# Shaping a nanobody around a helix proline

A helix proline lay at the heart of this site on a MIP18 family-like domain-containing protein from Chloroflexota. Around it were nonpolar loop residues, an aspartate and an arginine farther along the helix, and the leucines and alanines of another helix.

Target sequence: MVDAGQLRSAILEKMATVIDPESGVDVVRMRLIEDLAVDDAGRVSYTFRPSSAFCPIAVPLADAIQRAVAEVPGVASQEVQIIGFALSEELAAALKQAIEEKLRQVKGKAGEEPPSAKE

Starting nanobody: QVQLVESGGGLVQAGGSLRLSCAASGITSPPYYMGWYRQAPGKERELVAGIIIEYDLTYYADSVKGRFTISRDNAKNTVYLQMNSLKPEDTAVYYCAAILDPYNLPRYWGQGTQVTVSS

Co-folded model of the target and the binder:
């Protein structure tokens, strides 16, 4: 169980390291992230809205955001909604699946308690 | 120096096919992402197809789904766009783009190749 408020703050800080290369400004200051919510189980949800429906890098940028969130200790899962861009539901699901696999690898490395050793 | 060189454009009748190639040089490892874009006269550049090479994940604009296929060479650093069932609306300069690293999103662009589809 995690402190959802501390986790939310850590997620925002990590998202702010992702820079939109066209503007040179991070995705948080550009207001590309909407409805960020985190619960006590480390379940994260948010909406990514690219600045334009025809943003040429929207998919790579969404992937960079998802990778950044997956690296934050305490994140158990992400539900990402991508709006305002012509992204098929199949592609969005494939991106989500790839991030969840990466999250399992990160969770196995970062901050997971060892099994109770009784010897 | 990173360079992207497109080839394979030309004049074709509606219903015909073309295969575009984009070769990336001046890099030491496979790019993270490569994509095809197009710009018709009086319009903004738009996504046609992309591949996140790291995930082998392809995606397409709705206007070309089922007609165009992006693929890459096993030797890496080259992507193709197979364009079938061409329409006059597909007439544009086609550009290749690459992103080398998902955490540093400078984009590299080719010079473009003209595709003209006559009715």
């Amino acid at each position: 169980m995690v402190d959802a408020g501390q986790l939310r703050s850590a997620i925002l800080e990590k998202m702010a390291t992702v820079i939109d290369p066209e503007s040179g400004v991070d995705v948080v200051r550009m207001r590309l992230i909407e409805d960020l919510a985190v619960d006590d189980a480390g379940r994260v949800s948010y909406t990514f809205r690219p600045s334009s429906a025809f943003c040429p890098i929207a998919v790579p940028l969404a992937d960079a955001i998802q990778r950044a969130v997956a690296e934050v200790p305490g994140v158990a899962s992400q539900e990402v909604q991508i709006i305002g861009f012509a992204l098929s539901e199949e592609l969005a699901a494939a991106l989500k699946q790839a991030i969840e696999e990466k999250l399992r690898q990160v969770k196995g490395k970062a901050g997971e308690e060892p099994p109770s050793a009784k010897e | 120096q990173v360079q992207l060189v497109e080839s394979g454009g030309g004049l074709v009748q509606a219903g015909g096919s073309l295969r575009l190639s984009c070769a990336a040089s001046g890099i030491t490892s496979p790019p993270y992402y490569m994509g095809w874009y197009r710009q018709a006269p009086g319009k903004e550049r738009e996504l046609v197809a992309g591949i996140i090479i790291e995930y082998d994940l392809t995606y397409y604009a709705d206007s070309v789904k089922g007609r165009f296929t992006i693929s890459r060479d096993n030797a890496k650093n080259t992507v193709y766009l197979q364009m079938n069932s061409l329409k006059p609306e597909d007439t544009a300069v086609y550009y290749c783009a690459a992103i080398l690293d998902p955490y540093n999103l400078p984009r590299y662009w080719g010079q473009g190749t003209q595709v003209t589809v006559s009715s």

Every structure and outcome here was computed, not measured. Residues were numbered sequentially along each chain, without an antibody scheme. Each candidate carried substitutions in the binder and was made from, and compared with, the best design so far.

## The CDR loops and the target's charged residues

The first candidate combined L57W in CDR2 with P102Y in CDR3. The leucine had rested on target L91, A94 and L95, and the proline on target R67. Predicted binding went down. No reliable pose emerged to show which larger ring was responsible, and the pair was dropped.

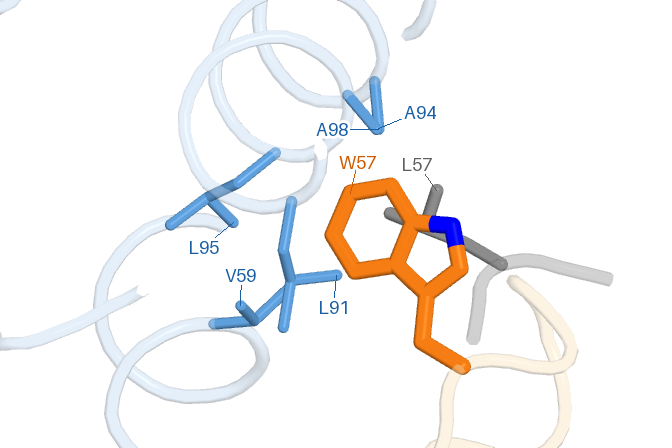
L57W is shown near target L91, A94 and L95, with the old side chain gray, the new one orange and target residues blue. Throughout, dashed lines are the polar contacts of just the one model drawn; the text goes by what most predictions agree on, which may be fewer bonds.

Y33V in CDR1 came with R107K in CDR3. The tyrosine had covered the central proline, target P60, while the arginine had formed a salt bridge with target E22 and touched target I57. Predicted affinity was compromised. The binder's placement was uncertain, though valine may have been too short to cover the proline.

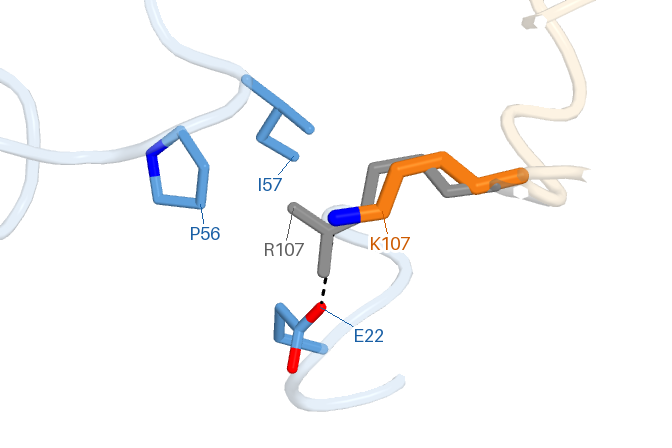
R107K is shown with target E22, P56 and I57.

R107K next appeared with Y32S and E54S. Binder Y32 had touched target P60 and hydrogen-bonded to target D63, and binder E54 had paired with target R67. Set against the starting design, this candidate was predicted to be inferior. It had no dependable pose, perhaps because the short serines could not reach those polar partners.

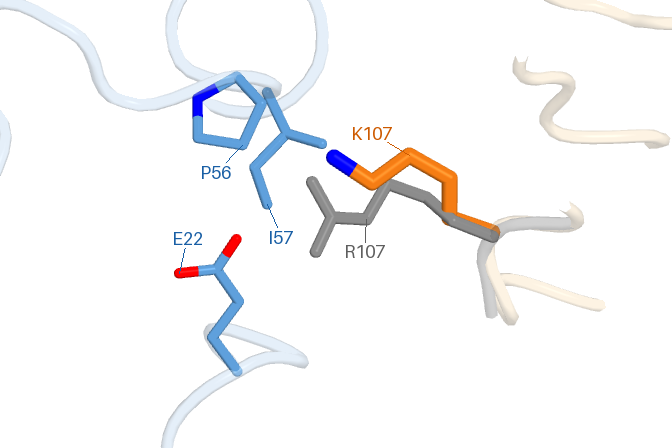
R107K is shown near target E22, P56 and I57, with the variant laid onto the earlier design's pose.

R107L alone replaced the arginine that had reached target E22 and I57 with a nonpolar side chain. Predicted binding went up, and the substitution was kept. The leucine lay against target P56 and I57, suggesting that covering this nonpolar loop was worth more than the salt bridge. Charge pairs at a surface often yield little, because both partners must shed water to meet.

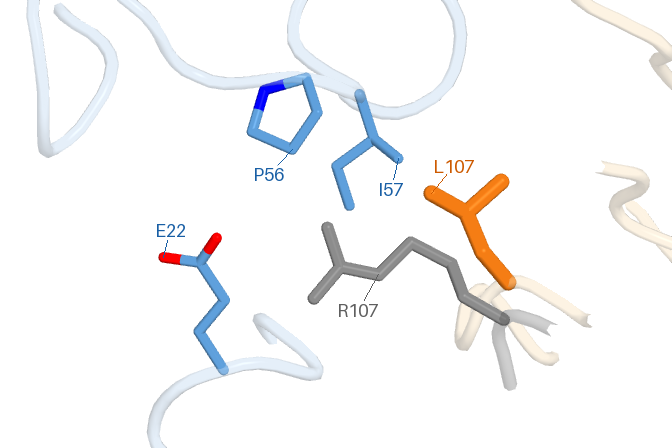
R107L is shown with target E22, P56 and I57.

Y59M, Y103D and P106G arrived together. Binder Y59 had touched target V59 and L91, binder Y103 had leaned on target R67 and hydrogen-bonded to target E71, and binder P106 had grazed target P21. Predicted affinity improved, and all three were carried forward.

The methionine retained the tyrosine's partners and added target L87, while binder Y33 gained target V59. The aspartate made no lasting contact, and the glycine remained peripheral. A flexible nonpolar chain plausibly fitted the leucines well, but no substitution could be credited separately.

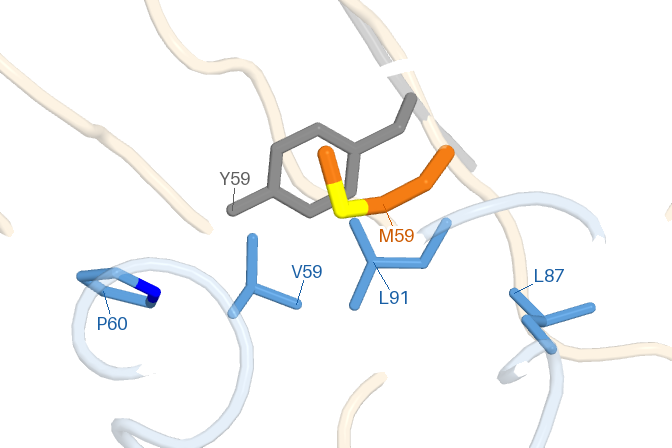
Y59M is shown with target V59, L87 and L91.

## The central helix and its neighboring loops

Y32F and Y55F each removed a hydroxyl. Binder Y32 had touched target P60 and hydrogen-bonded to target D63. Binder Y55 had hydrogen-bonded to target D63 and R67 while resting on target A98 and K102. Beside the best design so far, modelled binding was far inferior. No pose could be trusted, but losing the hydrogen bonds was a likely cause.

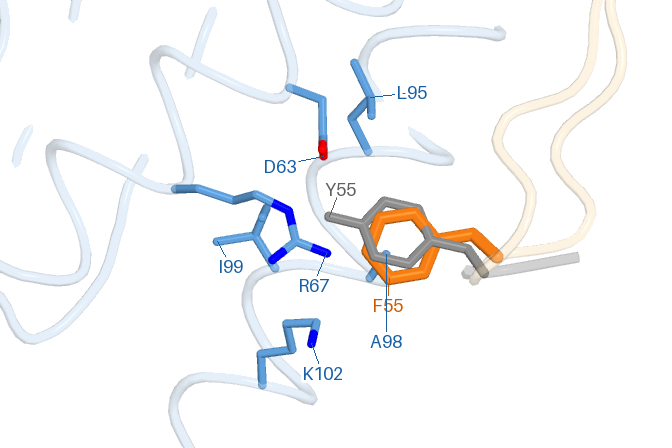
Y55F is shown with target D63, R67, A98 and K102.

Y32N put a short amide in place of the tyrosine that had spanned target P60 and D63. Predicted binding fell sharply. The model found no convincing arrangement, and polarity without the tyrosine's ring and reach was apparently insufficient.

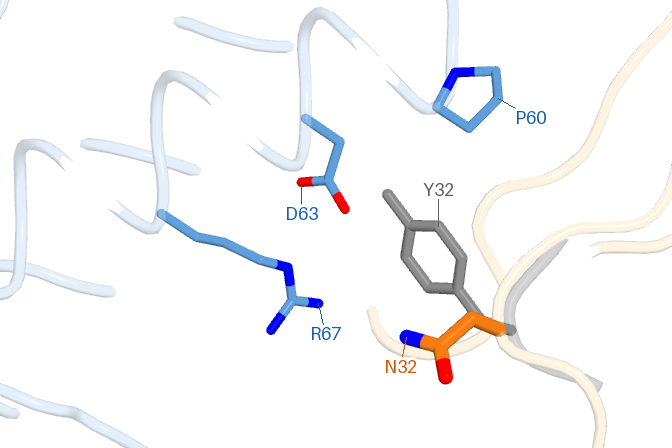
Y32N is shown with target P60, D63 and R67.

Y32F alone preserved the ring that had touched target P60 and deleted the hydroxyl bonded to target D63. Predicted affinity was severely compromised. The phenylalanine touched that aspartate without a hydrogen bond and no longer lay on the proline, and binder I52 lost its contact with the aspartate. This isolated change pointed to the hydroxyl, probably because covering a carboxylate is costly unless a donor comes with the cover.

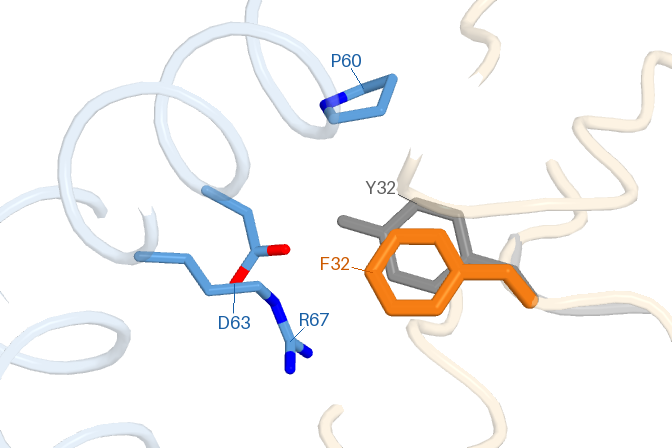
Y32F is shown with target P60, D63 and R67.

Another candidate joined Y32N, Y33Q and L107I. The two tyrosines had together met target V59, P60 and D63, and the leucine target P56 and I57. Its computed binding was far inferior to that of the best design so far. The pose was unresolved, and since Y32N had been damaging alone, little could be inferred about its companions.

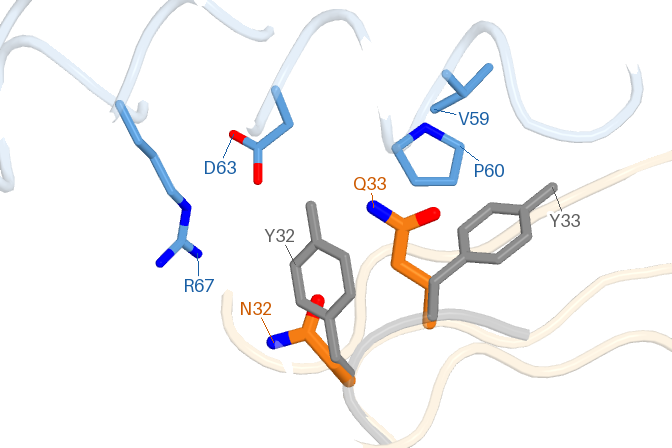
Y33Q and Y32N are shown near target V59, P60, D63 and R67, with the variant laid onto the earlier design's pose.

Y55F was paired with L105V. The tyrosine had hydrogen-bonded to target D63 and R67, and the CDR3 leucine had sat among target P21, L61 and A64. Predicted binding dropped steeply. With no reliable structure, the missing hydroxyl and valine's shorter reach both remained possible explanations.

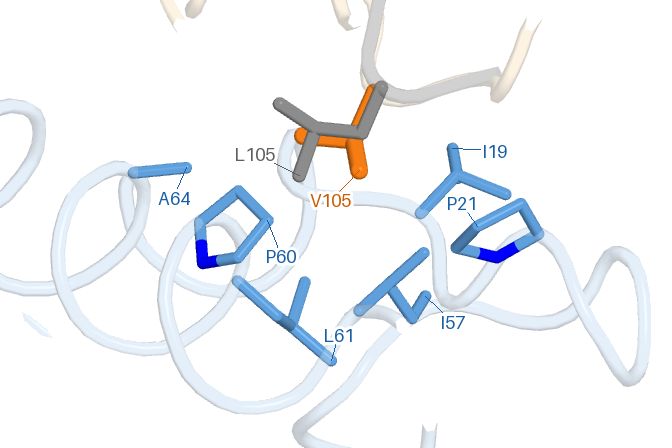
L105V is shown with target P21, L61 and A64.

Y33N alone replaced the ring lying over target V59 and P60. Expected affinity was badly compromised, and the binder could not be placed with confidence. Aromatic rings stack well against proline, and a small polar amide probably could not supply that broad face.

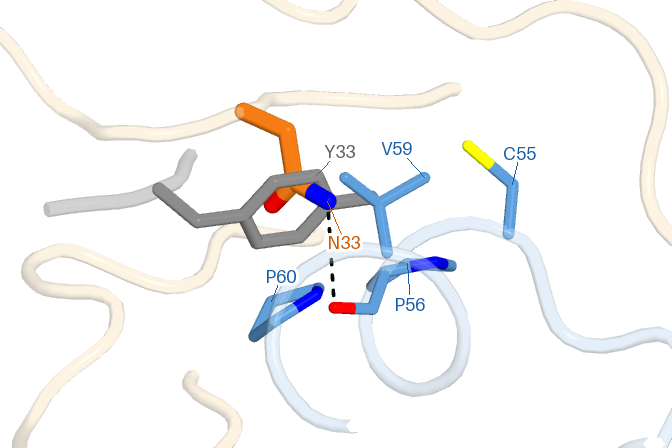
Y33N is shown with target P56, V59 and P60.

Y33E came with G106I and L107I. The tyrosine had covered target V59 and P60, the glycine had skimmed target P21, and the leucine had met target P56 and I57. Compared with the best design so far, this candidate was predicted to be far inferior. No clear pose resulted. A charge on a nonpolar patch was a plausible liability, although either isoleucine could have contributed.

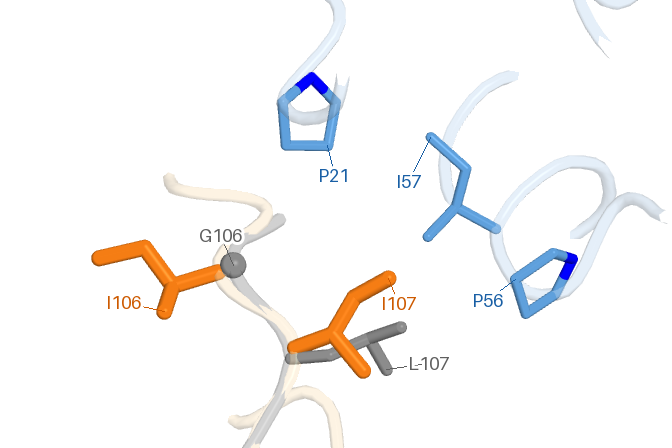
L107I and G106I are shown with target P21, P56 and I57.

I99F enlarged a CDR3 residue that had also rested on target P60. Predicted binding went down markedly. The phenylalanine still touched the proline, but binder L105 lost target L61, and binder L107 lost target P56 while gaining target E22. The added bulk seemed to disturb the seating of both leucines.

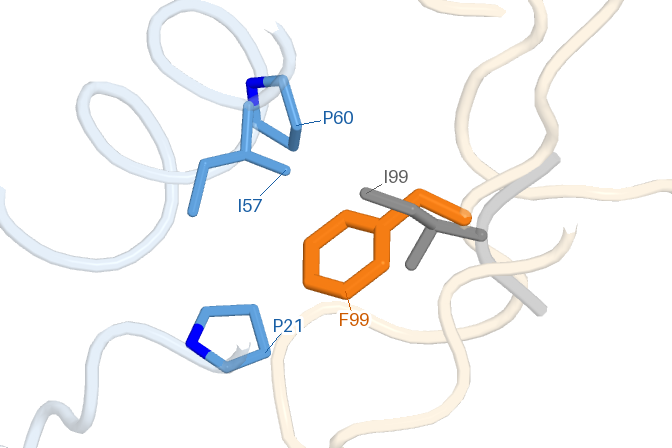
I99F is shown with target P21, I57 and P60.

## CDR2 and CDR3 across the two helices

L57W returned alongside G106S. In the best design so far, the leucine had contacted only target A94, and the glycine had brushed target P21. Predicted affinity improved, and both substitutions were retained.

The tryptophan spread over target V59, A94, L95 and A98 and hydrogen-bonded to the backbone of target A94, although binder Y55 lost target A98. The serine stayed marginal. The indole's broad surface and NH donor offered the likelier explanation, but it was never tested alone, and its earlier pairing with P102Y in the starting design had fared poorly.

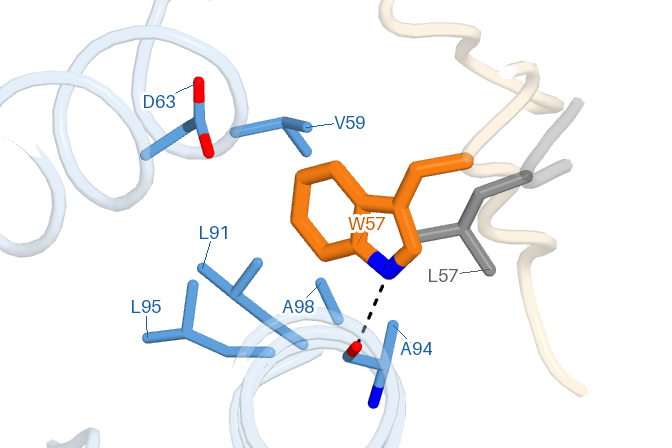
L57W is shown with target V59, A94, L95 and A98.

I99T and S106A changed the isoleucine on target P60 and the serine at the edge of target P21. Set against the best design so far, modelled binding was superior, and both were kept.

Each new residue only grazed its target proline. However, binder Y32 gained a hydrogen bond to the backbone of target A64 and a contact with target R67, and binder W57 reached target L91. A smaller residue at binder position 99 may have let its neighbors settle, consistent with the I99F result, though the alanine's share was unknown.

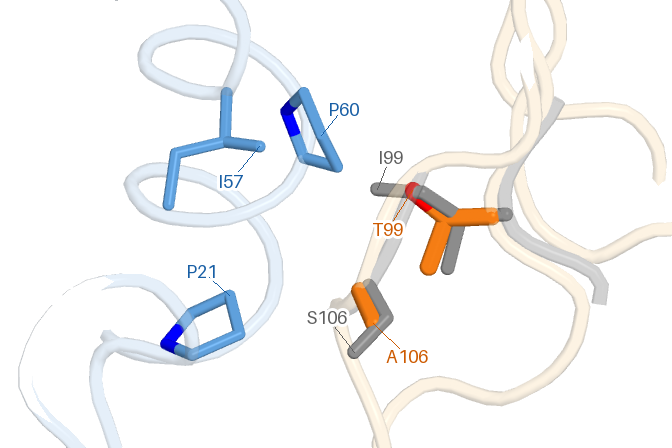
I99T and S106A are shown with target P21, I57 and P60.

Y55V was combined with L105P. The tyrosine had hydrogen-bonded to target R67 and touched target K102, and the leucine had met target P21, L61 and A64. Predicted binding fell a long way. The binder shifted, placing the valine on target A98 and E101 and the proline on target P21, P60 and L61. Binder Y32 lost its hydrogen bonds to the target backbone, and new contacts, including a salt bridge from binder K65 to target E90, apparently did not compensate.

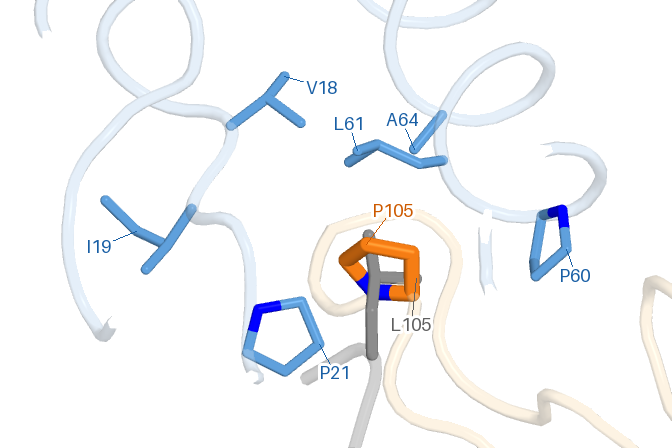
L105P is shown with target P21, P60, L61 and A64.

Y32L, T58Y and P102Y altered all three CDRs. Binder Y32 had engaged target P60, D63, A64 and R67. The threonine had only brushed target A94, and the proline target A64 and R67. Computed affinity was heavily compromised. Neither binder L32 nor Y58 held a steady contact, binder Y102 touched target D63, and binder W57 lost its hydrogen bond to the target backbone. Given the earlier single substitutions, removing Y32 was the leading suspect.

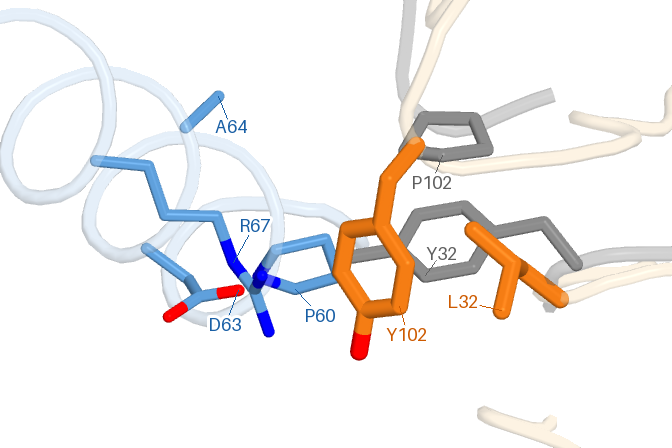
Y32L and P102Y are shown with target P60, D63, A64 and R67.

Y55W and T99F enlarged the tyrosine beside target R67 and K102 and the threonine grazing target P60. Relative to the best design so far, predicted binding was far inferior. No credible pose was obtained. Phenylalanine at binder position 99 had already been unfavorable alone, so the tryptophan's effect remained unclear.

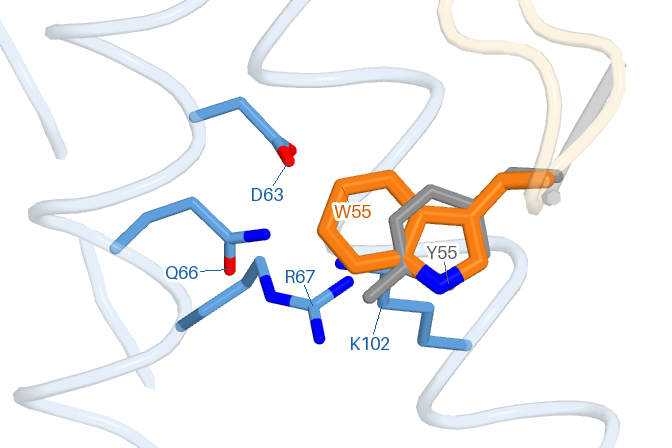
Y55W is shown near target D63, R67 and K102, with the variant laid onto the earlier design's pose.

## The whole interface

The best design overall carried L57W, Y59M, I99T, Y103D, P106A and R107L. It was predicted to bind far better than the start, with a confidently modelled interface.

Final sequence: QVQLVESGGGLVQAGGSLRLSCAASGITSPPYYMGWYRQAPGKERELVAGIIIEYDWTMYADSVKGRFTISRDNAKNTVYLQMNSLKPEDTAVYYCAATLDPDNLALYWGQGTQVTVSS

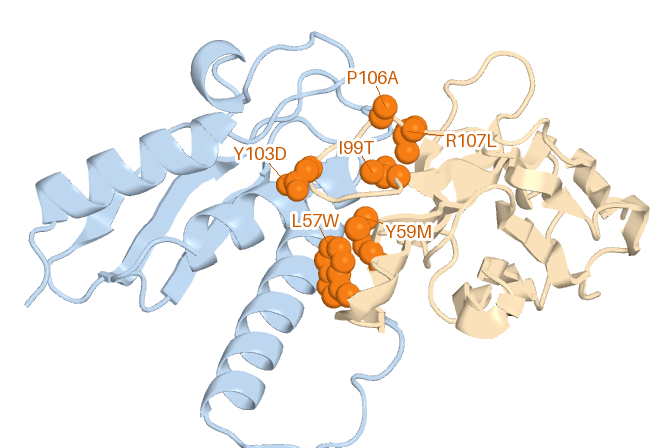
The final complex is shown with the target pale blue, the binder pale orange and the side chains that differ from the start as orange spheres.

At the center, the predictions favored tyrosine at binder position 32, with its hydroxyl available to target D63, and an aromatic ring at 33 over target V59 and P60. Binder E54 and Y55 supplied polar partners for target R67, though neither was varied alone.

Around that center, the predictions favored nonpolar coverage, most clearly leucine at binder position 107 on target P56 and I57. Combined substitutions supported tryptophan at 57 and methionine at 59 against the second helix, and leucine at 105 among target P21, L61 and A64. The binder's framework added Y37 and W109 on target P56.

The predictions argued against removing the Y32 hydroxyl, putting small or charged residues at binder position 33, or crowding the central proline with a large ring at binder position 99, where a compact side chain was favored.